# Side-chain swaps in a minibinder against a methyltransferase FkbM domain-containing protein

Target sequence: MTREVFEQALKEGIHSFYYIFKDFGIGRDCKHFVETGTYMGDAVNYAVGLGFEQIFSCELSEERYNHCLEKFKDNDNVNLWLGDSRDCVKEILKKVDQKACFWLDAHAEGGGVPTMEELDMIKDHHIKDHTIVIDDIPIYFSGSQEELKARILDINPEYKFTYYKSINPDDDYILVAYV

Starting binder: MSYSERFVDADNPEEIKELLEEMLEIAEKHNAEELVKDIEEALEALDADDYFIQDILEVVFDFEDLLEEVEERERQ

A model of the two together, with the target as the first chain:
Amino acid sequence: MTREVFEQALKEGIHSFYYIFKDFGIGRDCKHFVETGTYMGDAVNYAVGLGFEQIFSCELSEERYNHCLEKFKDNDNVNLWLGDSRDCVKEILKKVDQKACFWLDAHAEGGGVPTMEELDMIKDHHIKDHTIVIDDIPIYFSGSQEELKARILDINPEYKFTYYKSINPDDDYILVAYV
Amino acid sequence: MSYSERFVDADNPEEIKELLEEMLEIAEKHNAEELVKDIEEALEALDADDYFIQDILEVVFDFEDLLEEVEERERQ
């Protein structure tokens, strides 16, 4: 990250997903990308451009899921699920056979905050050094950040944590857990 | 590599700490009192595991400004 790139990101107000993975290079040692909450497919699109070997994403809304199926129909490495992220992550983990970068962003999709259950499933996976990225920390985890970190350390005690300020939206931040 | 590039490429907090300690020695040598204070605060935040990456990166940018200023002065 150069100063010019950093200052331009602040000026443009780009979504932090972009510069965390592109400019800070989070997850560059990962072969797989796993997202909860496909939404309109912006994160999947960037993951395609970053060159992950396999991309997995799940979406609760059938309308958004069908939109993304059409959007990515020519991307053979994009694998989309319709359903609750807690069910989808269980199935996705059966297909993850290399280190993955998890973008956990399915908060408040009408099923509550599934993150702790998703972490429990990651704990049961045979790979223990996945990169775990959790959005909207002050919004959904302000009173439970210590519990969140403890759950991640229960996967692997070697996990380290860093916080990244969000640029858009402002006053938000992201937790990155890595080994 | 520049200091900001080394910072972004660091694989763990210990590598960040070593980089900041190197910066601190140089900033002290040049009597950059405000930058020394900023680097010391960054080291304390790192040790406490209570920091945002961008806040440390801004200290690294300020250090790069010092280096440019020193290089300019030495060319004259």
């Amino acid at each position: 990250m150069t100063r010019e790139v950093f200052e331009q990101a602040l000026k443009e107000g780009i979504h932090s997903f972009y510069y965390i993975f592109k400019d800070f290079g989070i997850g560059r040692d990962c072969k797989h990308f796993v997202e909860t909450g496909t939404y309109m497919g912006d994160a999947v699109n960037y993951a395609v451009g970053l060159g992950f070997e396999q991309i997995f994403s799940c979406e609760l809304s059938e309308e958004r899921y069908n939109h993304c199926l059409e959007k990515f129909k020519d991307n053979d490495n994009v694998n989309l699920w319709l359903g609750d992220s807690r069910d989808c992550v269980k199935e996705i983990l059966k297909k993850v056979d290399q280190k993955a970068c998890f973008w956990l962003d399915a908060h408040a999709e009408g099923g509550g905050v599934p993150t702790m259950e998703e972490l429990d499933m990651i704990k049961d996976h045979h790979i223990k050094d996945h990169t775990i990225v959790i959005d909207d920390i002050p919004i959904y985890f302000s009173g439970s950040q210590e519990e969140l970190k403890a759950r991640i350390l229960d996967i692997n005690p070697e996990y380290k944590f860093t916080y990244y300020k969000s640029i858009n939206p402002d006053d938000d931040y992201i937790l990155v857990a890595y080994v | 590599m520049s200091y900001s590039e080394r910072f972004v490429d660091a694989d763990n907090p210990e590598e960040i700490k070593e980089l900041l300690e190197e910066m601190l020695e140089i900033a002290e040598k040049h009597n950059a009192e405000e930058l020394v204070k900023d680097i010391e605060e960054a080291l304390e935040a790192l040790d406490a595991d209570d920091y945002f990456i961008q806040d440390i990166l801004e200290v690294v940018f300020d250090f790069e400004d010092l280096l440019e200023e020193v290089e300019e002065r030495e060319r004259q």

All structures and binding effects described here are computed rather than measured.

## Round 1: V8W, Q54I, L57Y

Binder V8 rests on target F24, and L57 on target F6 and F24. Binder Q54 lies against both rings and hydrogen-bonds to target Y19 and the K165 backbone. The predicted effect on binding is strongly unfavorable. No reliable pose emerges, though isoleucine plainly cannot make glutamine's side-chain hydrogen bonds. The starting binder remains the working design.

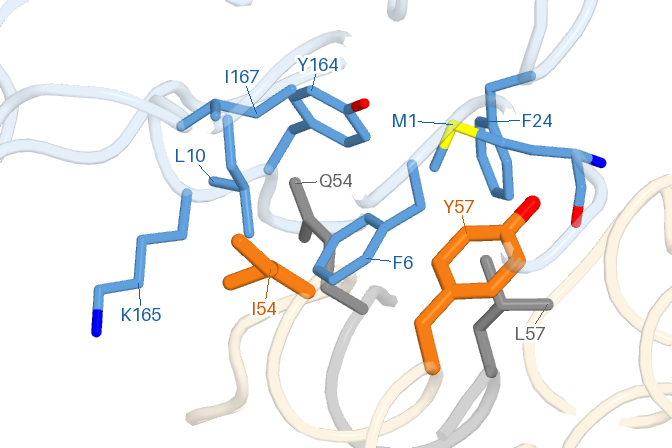
Q54I and L57Y near target F6, F24 and K165, with old side chains gray, new ones orange and target residues blue. In every panel, a dashed line is a polar contact in that particular model; the text counts only contacts that most of the models share.

## Round 2: Y51D

Binder loop residue Y51 grazes target strand residues F161, T162 and Y163. Introduce Y51D and what you get is a steep decline in predicted binding. The variant cannot be placed reliably, suggesting that tyrosine matters more than its light contacts imply.

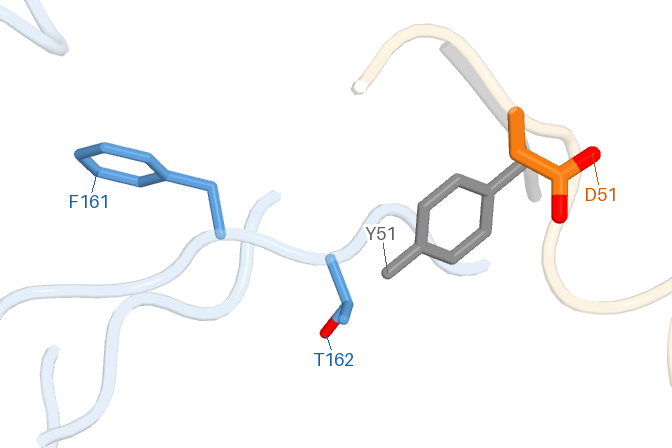
Y51D, overlaid on the earlier pose, beside target F161 and T162.

## Round 3: Q54N, E58Y, V70I

In binder helix 3, Q54 hydrogen-bonds to target Y19 and K165, E58 leans on target F6, and V70 has no lasting partner. Bearing these swaps, the binder is predicted to bind much less strongly. Its pose is uncertain. Asparagine may be too short for glutamine's bonds, but its effect is not isolated.

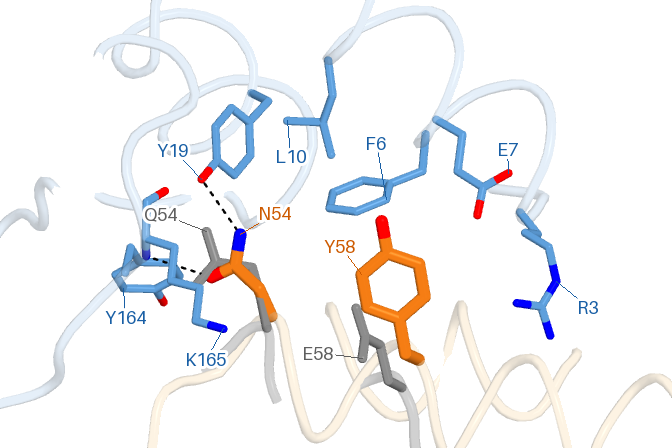
Q54N and E58Y near target F6, Y19 and K165.

## Round 4: D11N, D55K, F61R

Binder D11 brushes target Y178, D55 forms a salt bridge with target K165, and F61 covers target T2, R3 and F6. Modeling suggests that these swaps greatly loosen binding. No dependable pose results. The new positive charges may repel target K165 and R3.

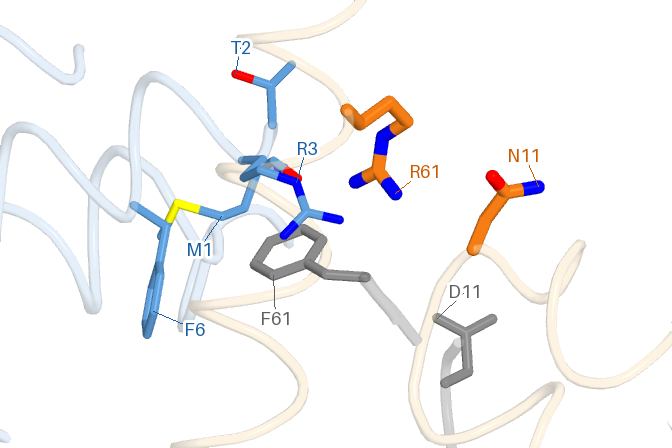
F61R and D11N, overlaid on the earlier pose, with target R3 and F6.

## Round 5: F52Y, L57K, E58S

The swaps replace binder F52, nestled against target Y163, K165 and Y173, and binder L57 and E58, both on target F6. The predicted outcome is a decline. The new contacts are unresolved, but charged lysine may suit the nonpolar surface of target F6 and F24 poorly.

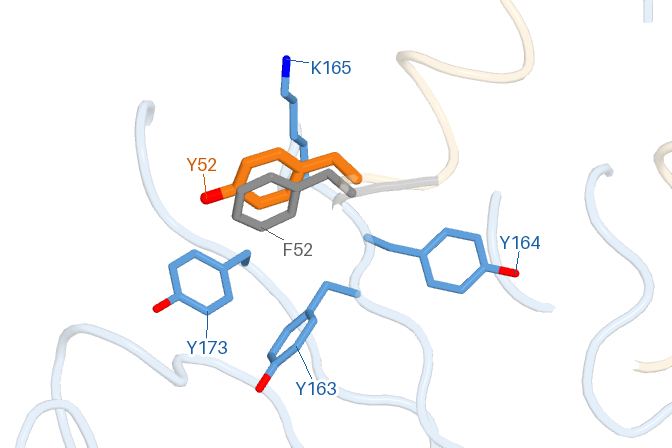
F52Y beside target Y163, K165 and Y173.

## Round 6: D49Q

Binder loop residue D49 only skims target K149 and F161. The predicted effect of D49Q is strongly favorable, and the variant becomes the working design.

Q49 hydrogen-bonds to the backbone of target F161, probably because the longer amide can reach the strand and donate a hydrogen bond, as aspartate cannot. Binder Y51 also gains a hydrogen bond to target T162. The salt bridge with target R28 passes from binder D9 to D11, while D9 bonds to that arginine through its backbone. Binder N12 leaves target K160.

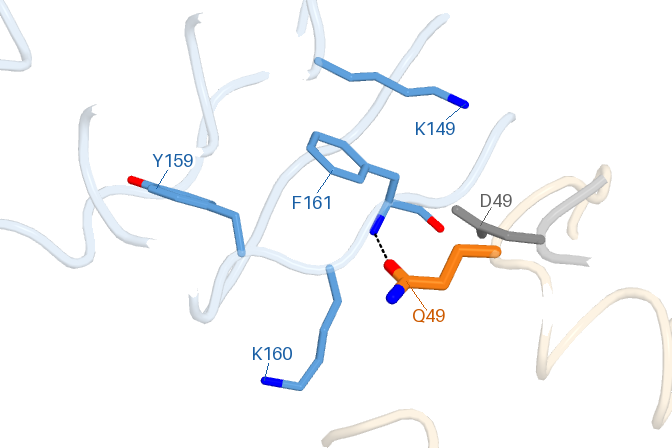
D49Q beside target K149, K160 and F161.

## Round 7: Y51D, E58M, D65E

Binder Y51 now hydrogen-bonds to target T162 and pairs backbones with target Y163. Binder E58 touches target F6, and D65 bridges to target R3. Introduce these swaps and predicted binding falls sharply. There is no trustworthy pose, and round 2 suggests that Y51D could suffice to explain the loss.

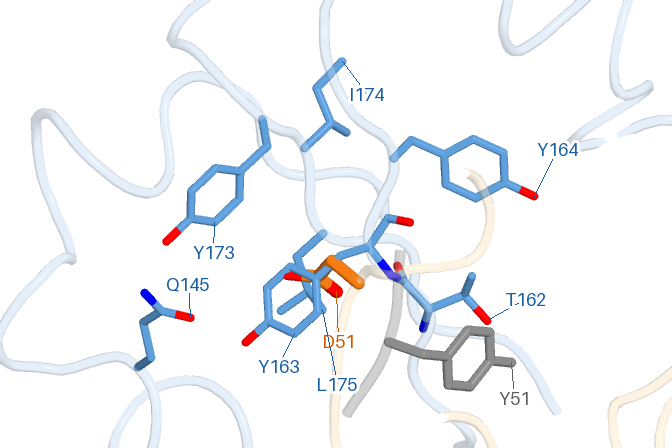
Y51D, overlaid on the earlier pose, near target T162, Y163 and Y173.

## Round 8: S4M, Q49F, D50W

Binder S4 and Q49 hydrogen-bond to the target backbone at M1 and F161 respectively, while D50 grazes target Y163. With these swaps, the binder is expected to bind far less strongly. Its placement is unclear. Losing the polar groups of S4 and Q49 is a plausible cause.

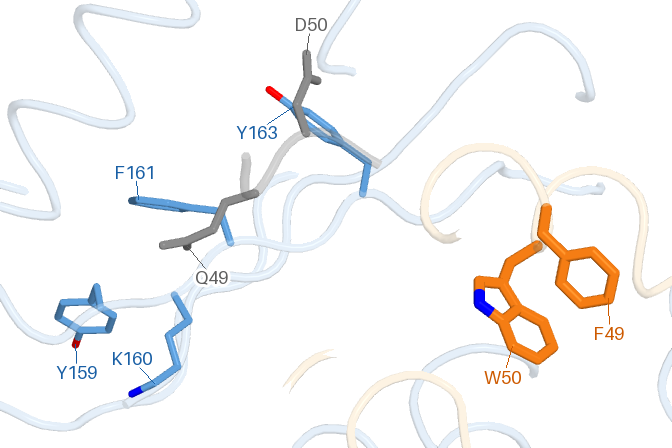
Q49F and D50W, overlaid on the earlier pose, near target F161 and Y163.

## Round 9: D11T, F52L, F61R

Binder D11 pairs with target R28, F52 sits against target Y163 through K165 and Y173, and F61 covers target T2, R3 and F6. Modeling indicates much looser binding than for the working design. No pose is dependable. Removing a salt bridge and both aromatic rings together leaves the cause ambiguous.

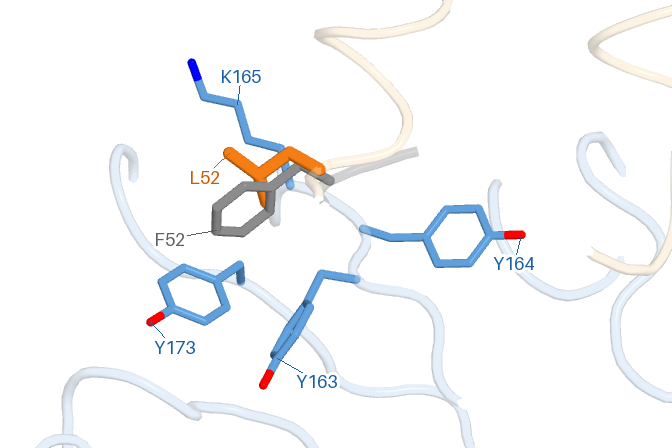
F52L beside target Y163, K165 and Y173.

## Round 10: E5D, I53L, L57A

The swaps replace binder E5, which skims target M1 and T2; I53, seated on target F24, T162 and Y164; and L57, on target F6 and F24. The computed outcome is a large decline.

Binder D5 gains a hydrogen bond to the target M1 backbone. L53 keeps its backbone pairing with target Y163 but loses T162, and A57 no longer reaches target F24. Binder Y51 also loses its bond to target T162. A poorer fit probably outweighs the new polar contacts.

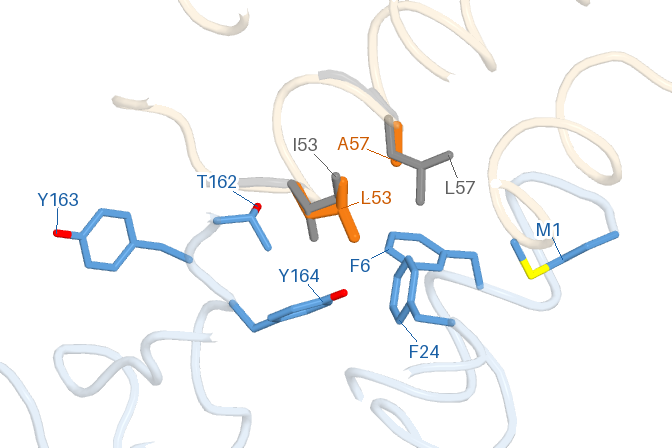
I53L and L57A near target F6, F24 and T162.

## Round 11: V8R, Q49G, Q54D

Binder V8 touches target M1 and F24, while Q49 and Q54 hydrogen-bond to the target backbone at F161 and K165. The prediction for these swaps is highly unfavorable. The pose is unresolved, perhaps because both amides that hold the target strand are gone.

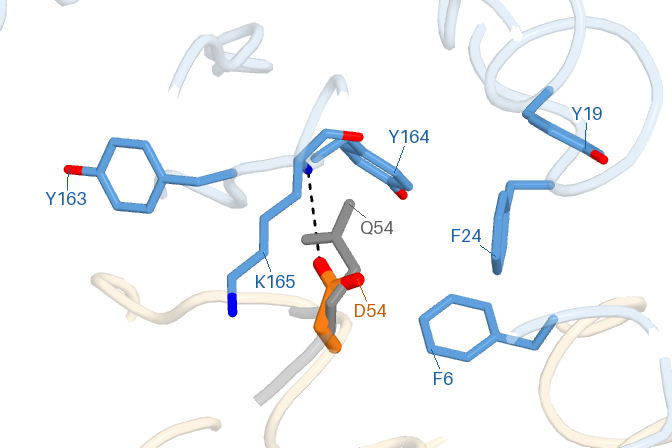
Q54D near target F6, Y19 and K165.

## Round 12: Q49A, D50Y, L57H

Binder Q49 bonds to target F161, D50 brushes target Y163, and L57 meets target F6 and F24. Make these swaps and what you get is a large drop in predicted binding. No firm pose emerges. Alanine's missing amide and histidine's polarity may both contribute.

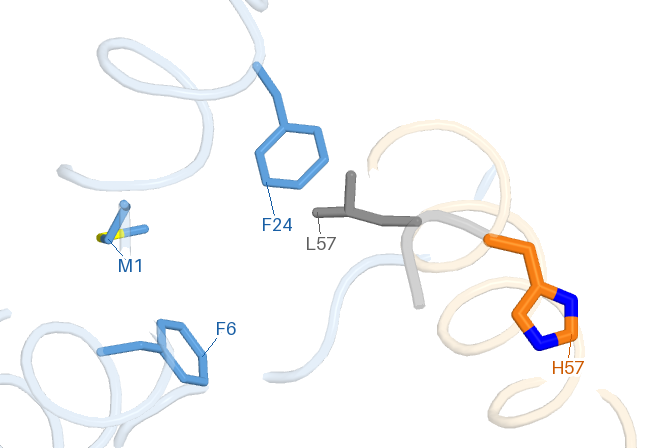
L57H beside target M1, F6 and F24.

## Round 13: Y51D

Binder Y51, bonded to target T162 and Y163, is swapped alone, this time with Q49 present. Bearing Y51D, the binder is predicted to bind much more weakly. Its contacts cannot be assigned, but the agreement with round 2 suggests that a short acid cannot replace tyrosine along this strand.

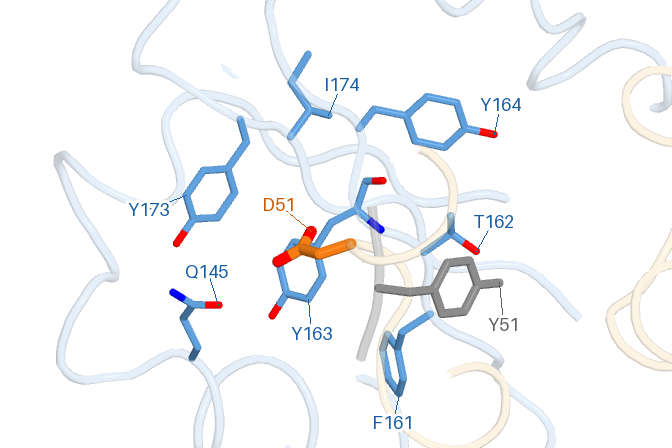
Y51D, overlaid on the earlier pose, near target F161, T162 and Y163.

## Round 14: D65E

Binder D65, in helix 3, forms a salt bridge with target R3. The modeled complex suggests that D65E greatly loosens binding. E65 keeps the bridge, binder E58 and D62 also pair with R3, and the binder F61 backbone loses its hydrogen bond to it. These contacts do not readily explain so large a loss.

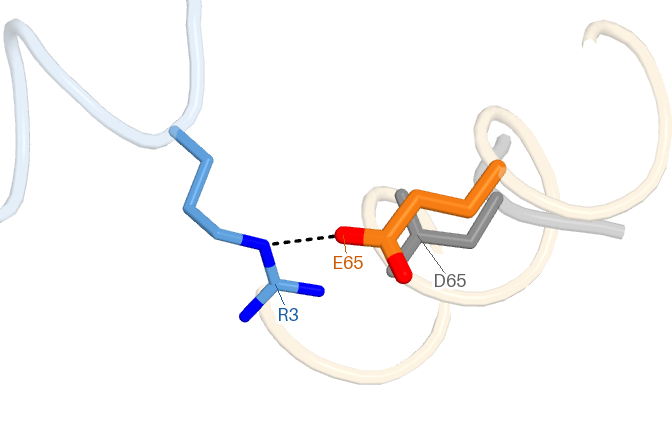
D65E beside target R3.

## Round 15: V8I

Binder loop residue V8, lying against target M1 and F24, becomes isoleucine. The predicted outcome is essentially no change. I8 keeps F24 but not M1, so the extra bulk apparently adds little. The working design retains valine.

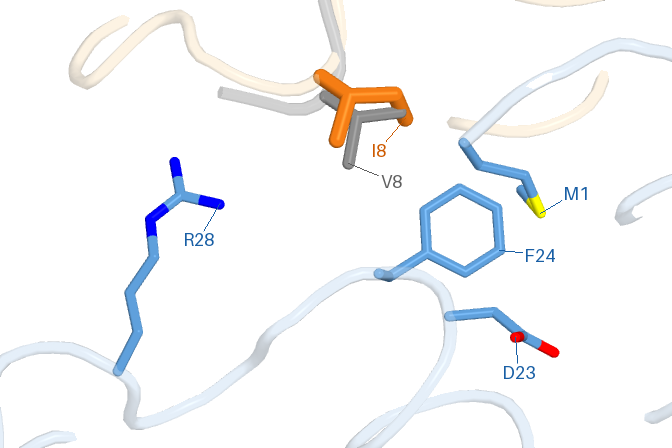
V8I near target M1, D23 and F24.

## Round 16: F61L

Binder F61 spreads its ring across target T2, R3 and F6. The predicted effect of F61L is unfavorable. L61 still touches target R3 and bonds to it through the backbone, but loses T2 and F6. Leucine is probably too small to span the patch.

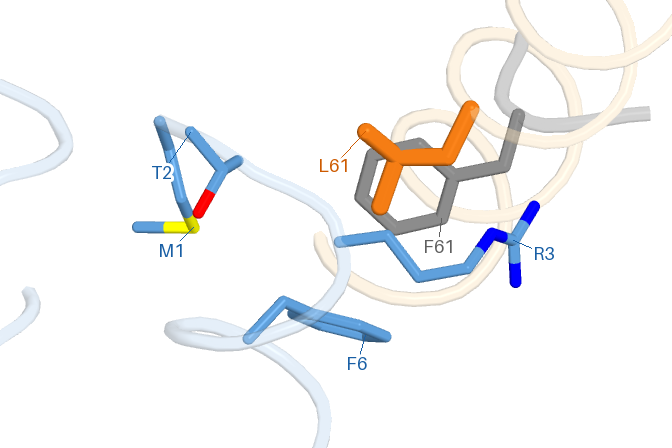
F61L beside target T2, R3 and F6.

## Round 17: D9N

The backbone of binder loop residue D9 hydrogen-bonds to target R28. Introduce D9N and predicted binding declines steeply. N9 only grazes R28, suggesting that the negative charge helps hold this loop near the arginine.

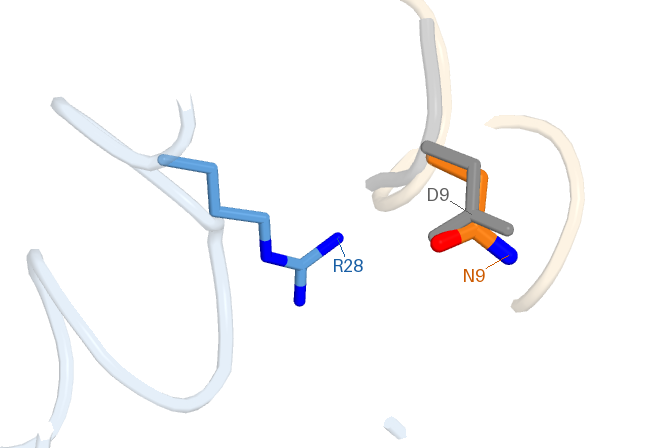
D9N beside target R28.

## Round 18: V8P, F52Y, L57M

Binder V8 contacts target M1 and F24, F52 lies against target Y163 through K165 and Y173, and L57 meets target F6 and F24. Bearing these swaps, the binder is predicted to bind more strongly, and it becomes the working design.

P8 makes no steady contact, Y52 keeps target Y163, K165 and Y173, and M57 keeps target F6. Binder S4 now pairs backbones with target M1, and D9 settles against target G25 and R28, although the binder's D9 backbone bond and D11 salt bridge to R28 are lost. Proline may favorably reshape the loop, but no single swap can be credited.

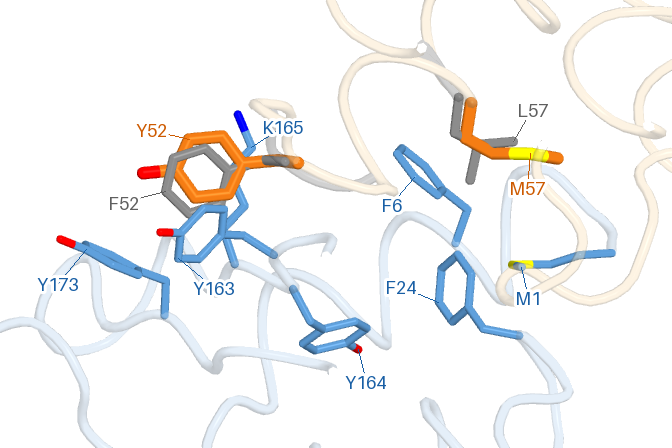
F52Y and L57M near target F6, Y163 and Y173.

## The resulting design: V8P, D49Q, F52Y, L57M

The best design overall, predicted to bind far better than the starting one, is: MSYSERFPDADNPEEIKELLEEMLEIAEKHNAEELVKDIEEALEALDAQDYYIQDIMEVVFDFEDLLEEVEERERQ

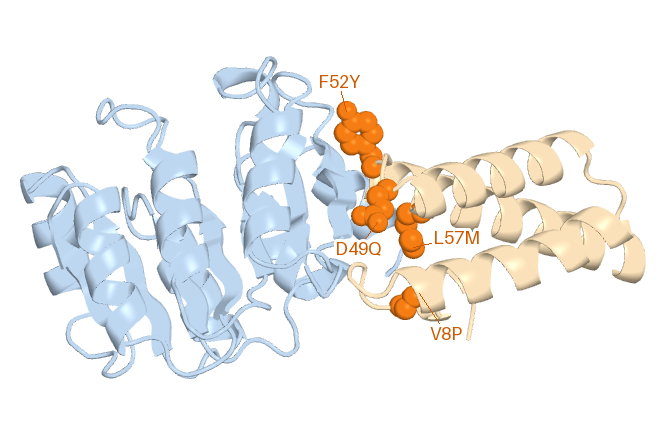
The final complex, with the target pale blue, the binder pale orange and the changed side chains as orange spheres.

## What the target wants

The predictions favor a binder that follows the target strand from F161 to K165. Glutamine at binder position 49, which bonds to that backbone, gives the only gain traced to a single swap. Binder Y51 and I53 pair backbones with target Y163, an aromatic ring at 52 rests against target Y163 and Y173, and binder Q54 and D55 engage target K165. Support for positions 52 through 55 comes only from contacts and combined swaps.

Around target F6, the models favor a nonpolar leucine or methionine at binder position 57 and phenylalanine at 61. They also favor aspartates at binder positions 9 and 65, facing target R28 and R3. Binder position 8 is more forgiving, accepting isoleucine or, in combination, proline.

The predictions argue against aspartate at 51 and, less directly, against positive charge at 55, 57 or 61. Even conservative swaps call for caution, since D9N and D65E each carry a large predicted cost.